# Editing a nanobody against an S4 domain protein

The target is an RNA-binding S4 domain-containing protein from Acidaminococcus fermentans.

Target sequence: MSIGAAPVSASFAALNDIPPREERVKEIKTTVPSLRLDVVAAAGYGVSRTRMSDEIAADKIKVNWQGAKNSSQPIKAGDIISMRGRGRVEVCEIIGQTKKGRISILLKRFI

Starting nanobody, numbered sequentially rather than by an antibody scheme: EVQLVESGGGLVQAGGSLRLSCVASGITISRNAMAWYRQPPGNERDWVATIFGSRTFYADSVKGRFTVSRDNAKNTLYLQMNSLEPEDTATYYCWDDDRDIWGQGTLVTVSS

The two are predicted to dock like this:
Amino acid sequence: MSIGAAPVSASFAALNDIPPREERVKEIKTTVPSLRLDVVAAAGYGVSRTRMSDEIAADKIKVNWQGAKNSSQPIKAGDIISMRGRGRVEVCEIIGQTKKGRISILLKRFI
Amino acid sequence: EVQLVESGGGLVQAGGSLRLSCVASGITISRNAMAWYRQPPGNERDWVATIFGSRTFYADSVKGRFTVSRDNAKNTLYLQMNSLEPEDTATYYCWDDDRDIWGQGTLVTVSS
Repeated sequence: MSIGAAPVSASFAALNDIPPREERVKEIKTTVPSLRLDVVAAAGYGVSRTRMSDEIAADKIKVNWQGAKNSSQPIKAGDIISMRGRGRVEVCEIIGQTKKGRISILLKRFI
Repeated sequence: EVQLVESGGGLVQAGGSLRLSCVASGITISRNAMAWYRQPPGNERDWVATIFGSRTFYADSVKGRFTVSRDNAKNTLYLQMNSLEPEDTATYYCWDDDRDIWGQGTLVTVSS
């Protein structure tokens, strides 16, 4: 699947793309120190944890279509995180712990 | 023009069932995150359920009683409401989360 910075665009509507990809998704395999919302979302969106805490405080983050409670809200496999204006991140799998005690996770970033 | 039009609301006794419909025109909803919200009298609008791809999500207050679904051939979103309670009384709105477009709502009244 090609990942690109081609959001919905009027120019694409003029062509009969054969056969178009239905949705663009980027898989992100990474480790995090904990399954806090701010940590996991920061990894998924590629922003600092401090920036993510600010977004949560500004009510820009939802988990499963519900407003985030706080930065430390626990995250589990199957959760859909959304940020206003930045799309969605799915928490696909909590894979396990690394030797250093970090948590391996698989995320999908919807673009 | 793009529109979402809800229907199927009405008066129902507690314990009863209703099926709400939301017909979309001017857009195709098959891949959108589509949701139902409700606004009880005198209260704020509350999220009820979302369908996103093949996955569904529900507010705790309606889990096990309500089912959101979609018929892509009819471009229609549904909300099957079972075991209705007086607390479910509200105006129900269809919402396209991807486009931030709301329907005009359909009133559901559950009598005790």

All structures and outcomes here are computed predictions of the interface, not measurements.

Round 1. Thr28Ile changes a residue in the binder's CDR1 loop that has no consistent contact with the target. It scores level with the starting design, which remains the baseline. The pose shifts, but isoleucine finds no lasting partner either.

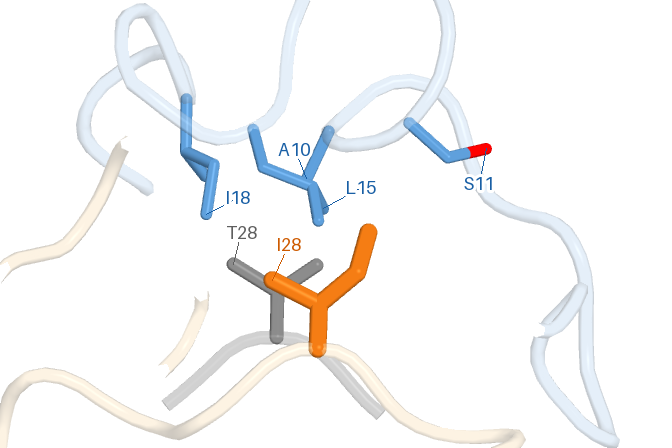
Thr28Ile near target Leu15 and Ile18, with the old side chain gray, the new one orange and target residues blue. In every panel, a dashed line is a polar contact in that particular model; the text counts only contacts that most of the models share.

Round 2. Phe52Pro replaces a CDR2 ring that rests against target Trp65, Arg88 and Phe110. The calculation strongly disfavors it and cannot place the binder reliably. Proline probably leaves much of that surface uncovered, and may also distort the loop.

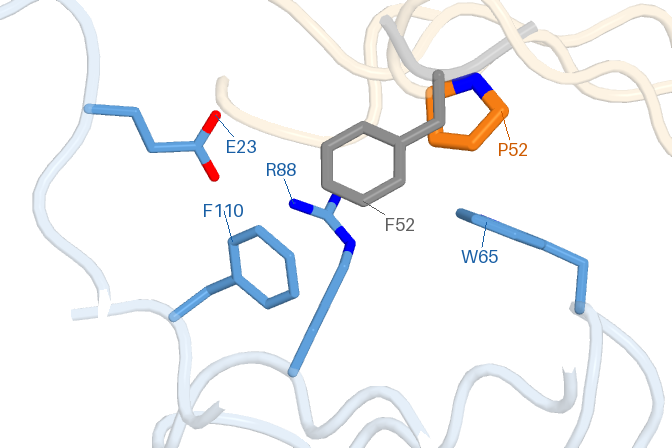
Phe52Pro overlaid on the earlier pose, with target Trp65, Arg88 and Phe110.

Round 3. In CDR3, Asp97His alters a side chain that hydrogen-bonds to target Trp65 and forms a salt bridge with target Arg88. The variant scores far below the baseline, with no dependable pose. A mostly neutral histidine is likely a poor partner for the arginine.

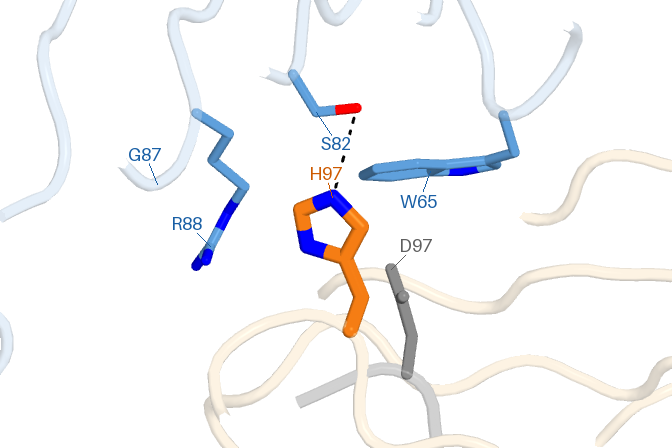
Asp97His beside target Trp65 and Arg88.

Round 4. Asp97Glu lengthens the same link to target Trp65 and Arg88 by one carbon. The calculation shows no real preference, so aspartate stays. Glutamate keeps both the hydrogen bond and the salt bridge in a shifted pose, suggesting that the acidic group is what matters most.

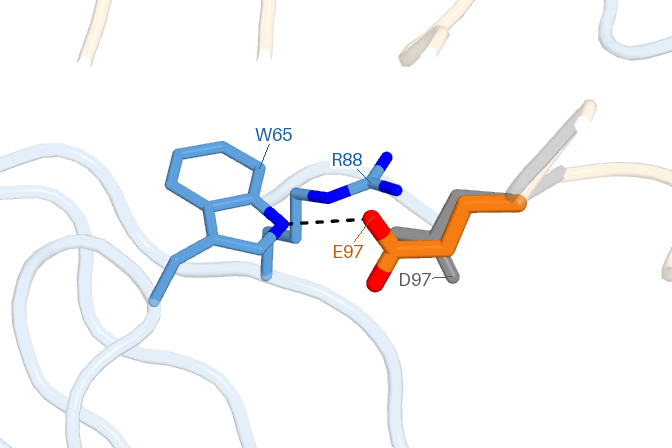
Asp97Glu with target Trp65 and Arg88.

Round 5. Asp97Ser puts a small hydroxyl side chain in place of the acid that engages target Trp65 and Arg88. It is heavily disfavored, and no convincing pose emerges. Serine can hydrogen-bond but cannot form a salt bridge, which again points to charge.

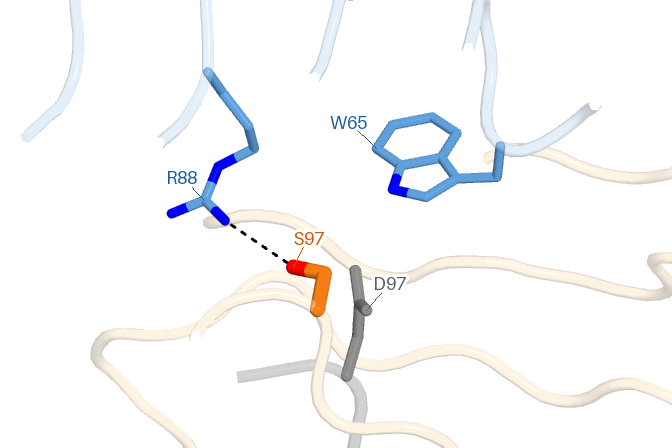
Asp97Ser next to target Trp65 and Arg88.

Round 6. Phe57Leu edits a CDR2 ring lying against target Asn64, Trp65 and Ile80. It scores about even, and the baseline stands. Leucine retains the first two contacts as the pose shifts. Binder Arg55 stops packing against target Gly78, while binder Tyr37 gains a hydrogen bond to the target's Trp65 backbone, perhaps offsetting the losses.

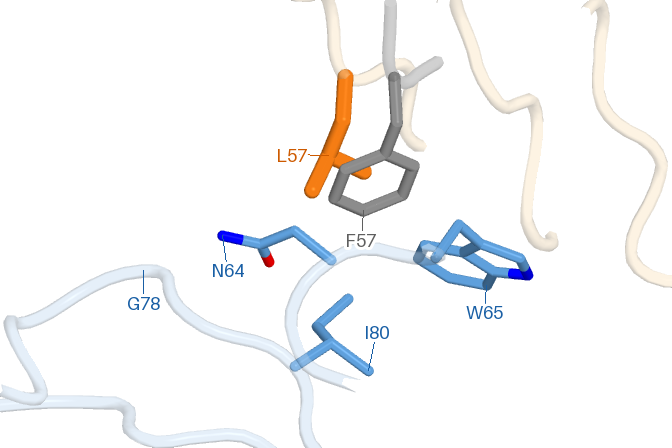
Phe57Leu among target Asn64, Trp65, Gly78 and Ile80.

Round 7. Phe57Asp swaps that ring, with its contacts to target Asn64, Trp65 and Ile80, for a short acid. The result is essentially a tie, and phenylalanine stays. Aspartate touches and hydrogen-bonds to target Trp65, while binder Asp97 loses its own bond to that residue and binder Arg55 loses its packing on target Gly78. The interface seems able to rearrange around quite different side chains here.

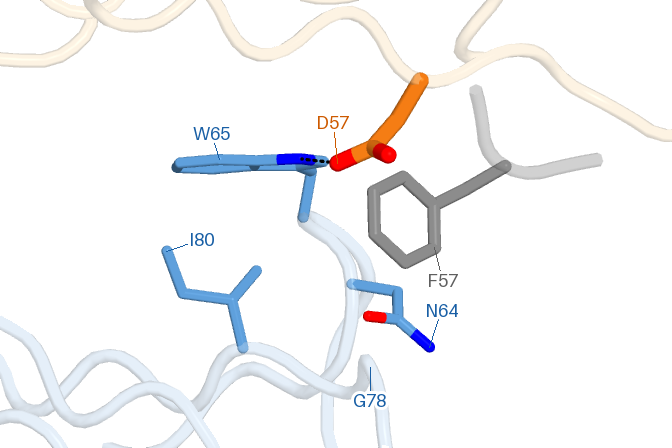
Phe57Asp among target Asn64, Trp65, Gly78 and Ile80.

Round 8. Thr50Val exchanges a hydroxyl for a methyl on a CDR2 residue set against target Trp65. It scores below the baseline. Valine still meets the tryptophan, and the shifted pose even adds a hydrogen bond from binder Arg31 to the backbone of target Arg21, so the contacts do not explain the drop.

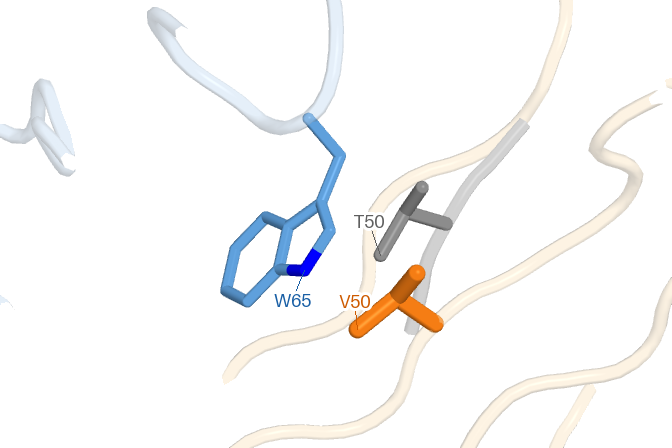
Thr50Val beside target Trp65.

Round 9. Arg31Ser removes a CDR1 charge that has no regular target partner in the baseline. The calculation is indifferent, and the edit is not kept. Serine only grazes target Glu23, so this side chain probably contributes little.

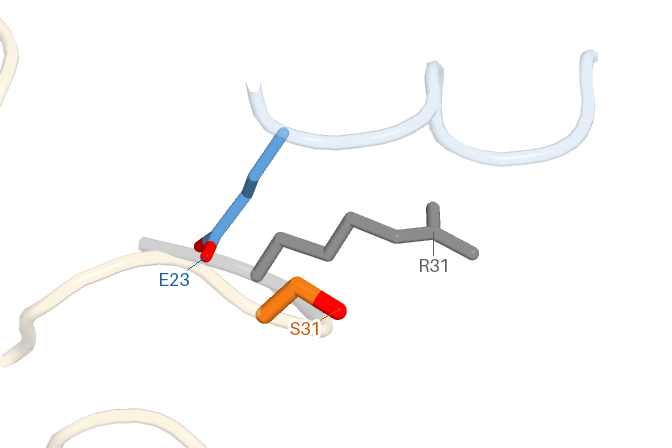
Arg31Ser near target Glu23.

Round 10. Arg55Glu reverses the charge of a CDR2 residue that pairs with target Glu90, lies against target Gly78 and hydrogen-bonds to that glycine's backbone. The variant falls far below the baseline and has no trustworthy pose. Glutamate would likely repel the target's acid, and it cannot donate the hydrogen bond.

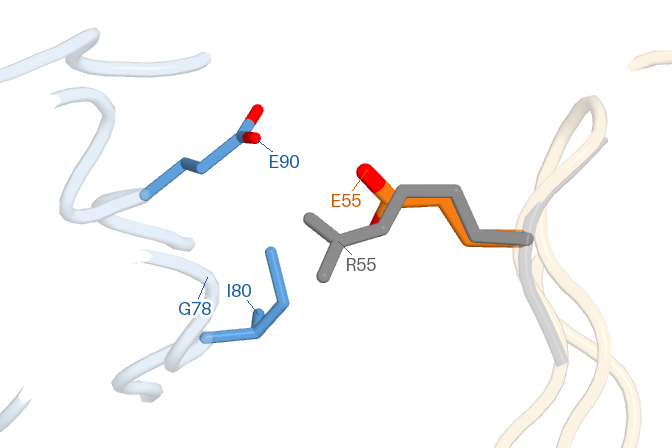
Arg55Glu overlaid on the earlier pose, with target Gly78, Ile80 and Glu90.

Round 11. Thr50Tyr introduces an aromatic ring where threonine meets target Trp65. The calculation strongly disfavors it, leaving the binder's placement uncertain. There may simply be too little room beside the tryptophan.

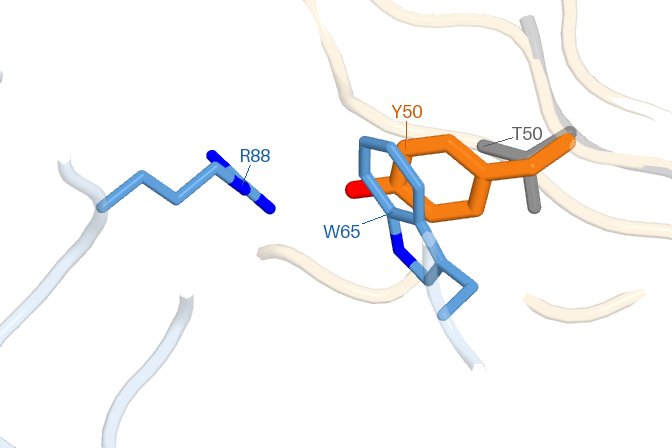
Thr50Tyr overlaid on the earlier pose, with target Trp65 and Arg88.

Round 12. Thr50Leu offers target Trp65 a longer aliphatic neighbor in place of threonine. It scores far below the baseline, without a reliable pose. Bulk may explain leucine and tyrosine, but valine is about threonine's size, so the hydroxyl may matter too.

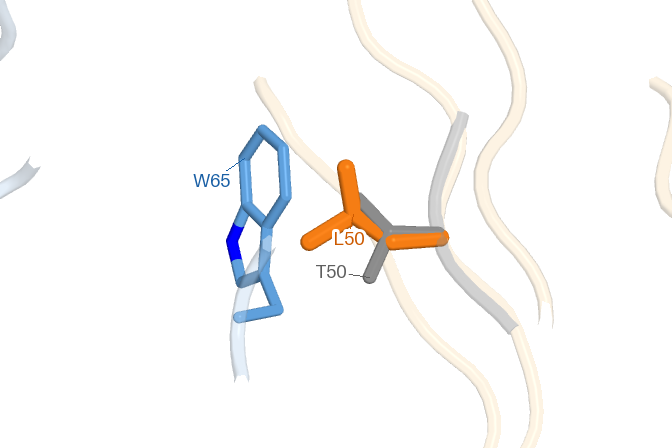
Thr50Leu overlaid on the earlier pose, with target Trp65.

Round 13. Gly53Arg adds a long, positive side chain at a CDR2 position with no persistent target contact. The calculation favors it, and it becomes the baseline. In an adjusted pose, the arginine forms a salt bridge with target Glu23 and leans on target Phe110. The gain plausibly comes from reaching two partners that glycine, lacking a side chain, could not.

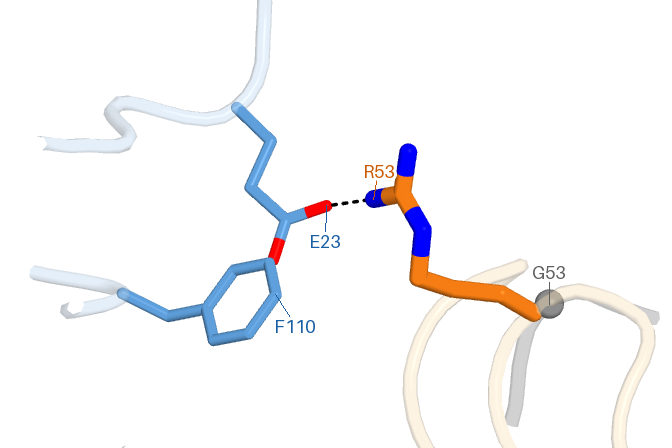
Gly53Arg with target Glu23 and Phe110.

Round 14. Thr28Tyr places a large ring in CDR1, where threonine still has no stable target contact. It scores on a par with the new baseline and is set aside. Tyrosine reaches target Asn16 as the pose shifts, but that contact apparently adds little.

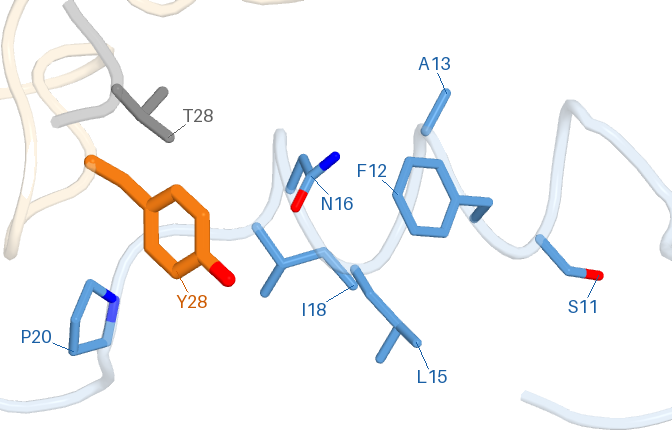
Thr28Tyr near target Asn16, Ile18 and Pro20.

Round 15. Thr50Val changes the threonine against target Trp65 again, now with Arg53 in the binder. This time it scores far below the baseline. The pose moves, yet valine keeps the tryptophan contact. The lost hydroxyl is a possible cause, though no contact with the target shows why.

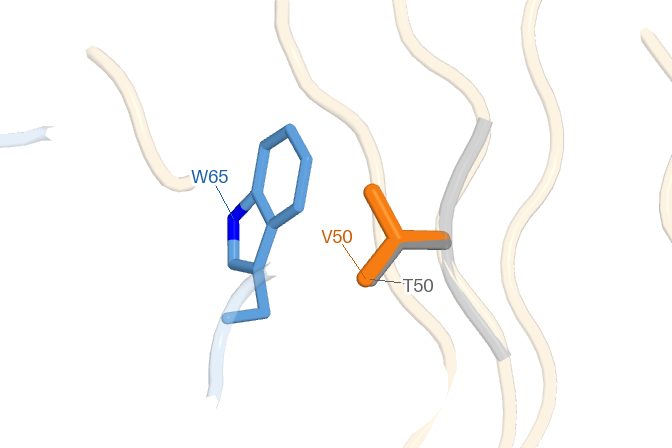
Thr50Val in the Arg53 binder, beside target Trp65.

Round 16. Asn32Asp gives a negative charge to a CDR1 residue that just brushes target Glu23. It scores above the baseline and is carried forward alongside Gly53Arg. Aspartate itself only skims target Arg21, but the pose shifts so that binder Ile27, Thr28 and Asp98 settle against target Ile18, Pro20 and Arg21, respectively. The charge may steer the loop from the target's glutamate toward its arginine, with the benefit coming from this wider contact.

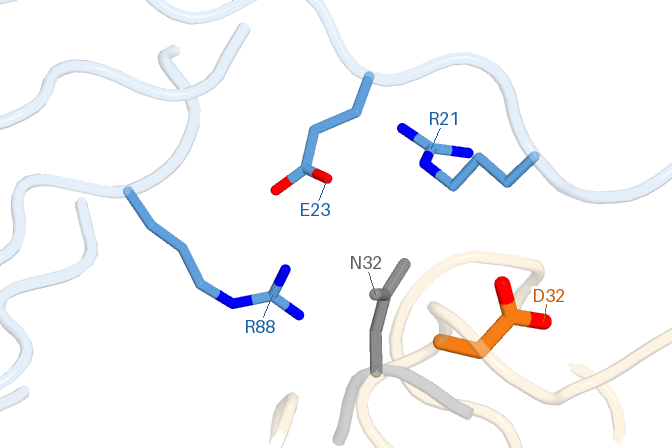
Asn32Asp with target Arg21, Glu23 and Arg88.

Round 17. Asp97Glu extends the acid that engages target Trp65 and Arg88, now in the doubly edited baseline. Here it is disfavored. Glutamate preserves both interactions and adds packing on the tryptophan, and binder Asp32 gains a salt bridge with target Arg21, but binder Ile27 loses touch with target Ile18. The extra length, neutral earlier, may fit less well once CDR1 lies against the target.

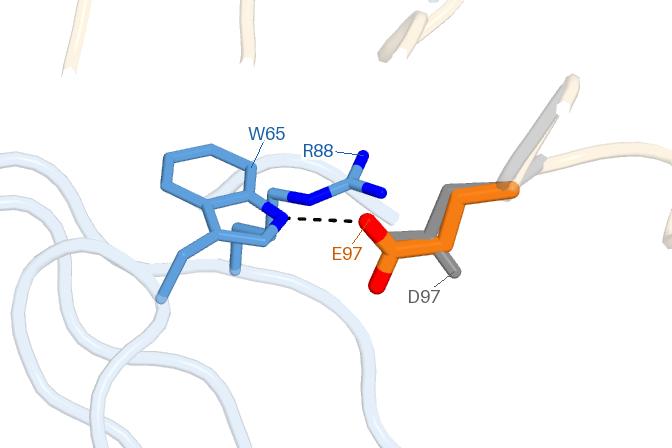
Asp97Glu in the Asn32Asp/Gly53Arg binder, with target Trp65 and Arg88.

Round 18. Ala33Asp adds an acid at a CDR1 position now in only light contact with target Trp65 and Arg88. The variant scores below the baseline. Aspartate forms a salt bridge with that arginine, and binder Tyr37 hydrogen-bonds to the tryptophan's backbone. However, the pose shifts, binder Ile27 and Thr28 leave target Ile18 and Pro20, and binder Arg55 loses its hydrogen bond to target Gly78. Those losses probably outweigh the gains.

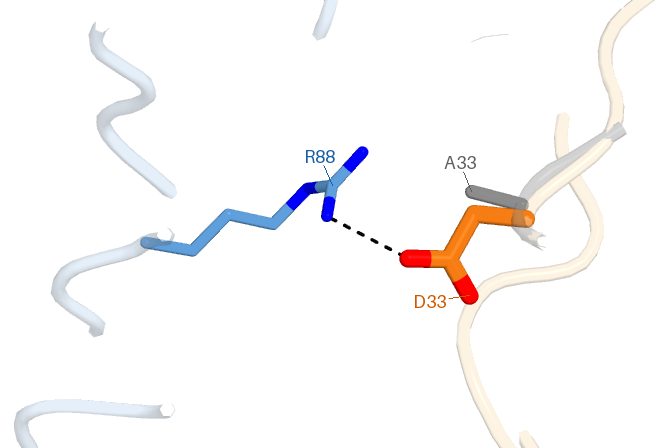
Ala33Asp beside target Arg88.

The best design overall is Asn32Asp/Gly53Arg. It scores far above the starting nanobody, and its interface is predicted with moderate confidence.

Final sequence: EVQLVESGGGLVQAGGSLRLSCVASGITISRDAMAWYRQPPGNERDWVATIFRSRTFYADSVKGRFTVSRDNAKNTLYLQMNSLEPEDTATYYCWDDDRDIWGQGTLVTVSS

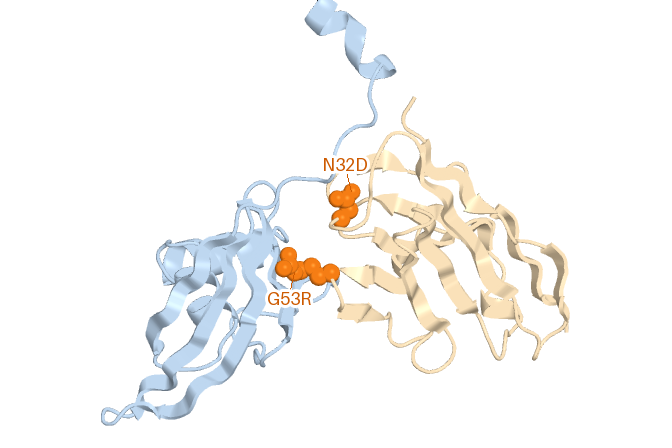
The final complex, with the target pale blue, the binder pale orange and the Asn32Asp/Gly53Arg side chains as orange spheres.

The predictions favor a binder built around target Trp65 and Arg88. Binder Trp47, Thr50, Phe52 and Phe57 surround the tryptophan, while binder Asp97 and Asp98 pair with the arginine. Position 50 does best with small, polar threonine, and position 97 with an acid, preferably aspartate. The ring at 52 looks important, though only proline is tried against it. Position 57 is more forgiving, accepting leucine or aspartate.

Around that core, the calculation favors arginines at binder positions 53 and 55, facing target Glu23 and Glu90, even though the first also sits near the like-charged target Lys108. It also prefers aspartate at binder position 32, with CDR1 lying along the target loop from Ile18 to Arg21. In the final model, binder Gly26 and Arg99 hydrogen-bond to that loop's backbone.

The predictions argue against hydrophobic or bulky replacements at binder position 50, proline at 52, a negative charge at 55 and loss of the acid at 97. They also disfavor an extra salt bridge when it comes at the cost of CDR1's packing against the target.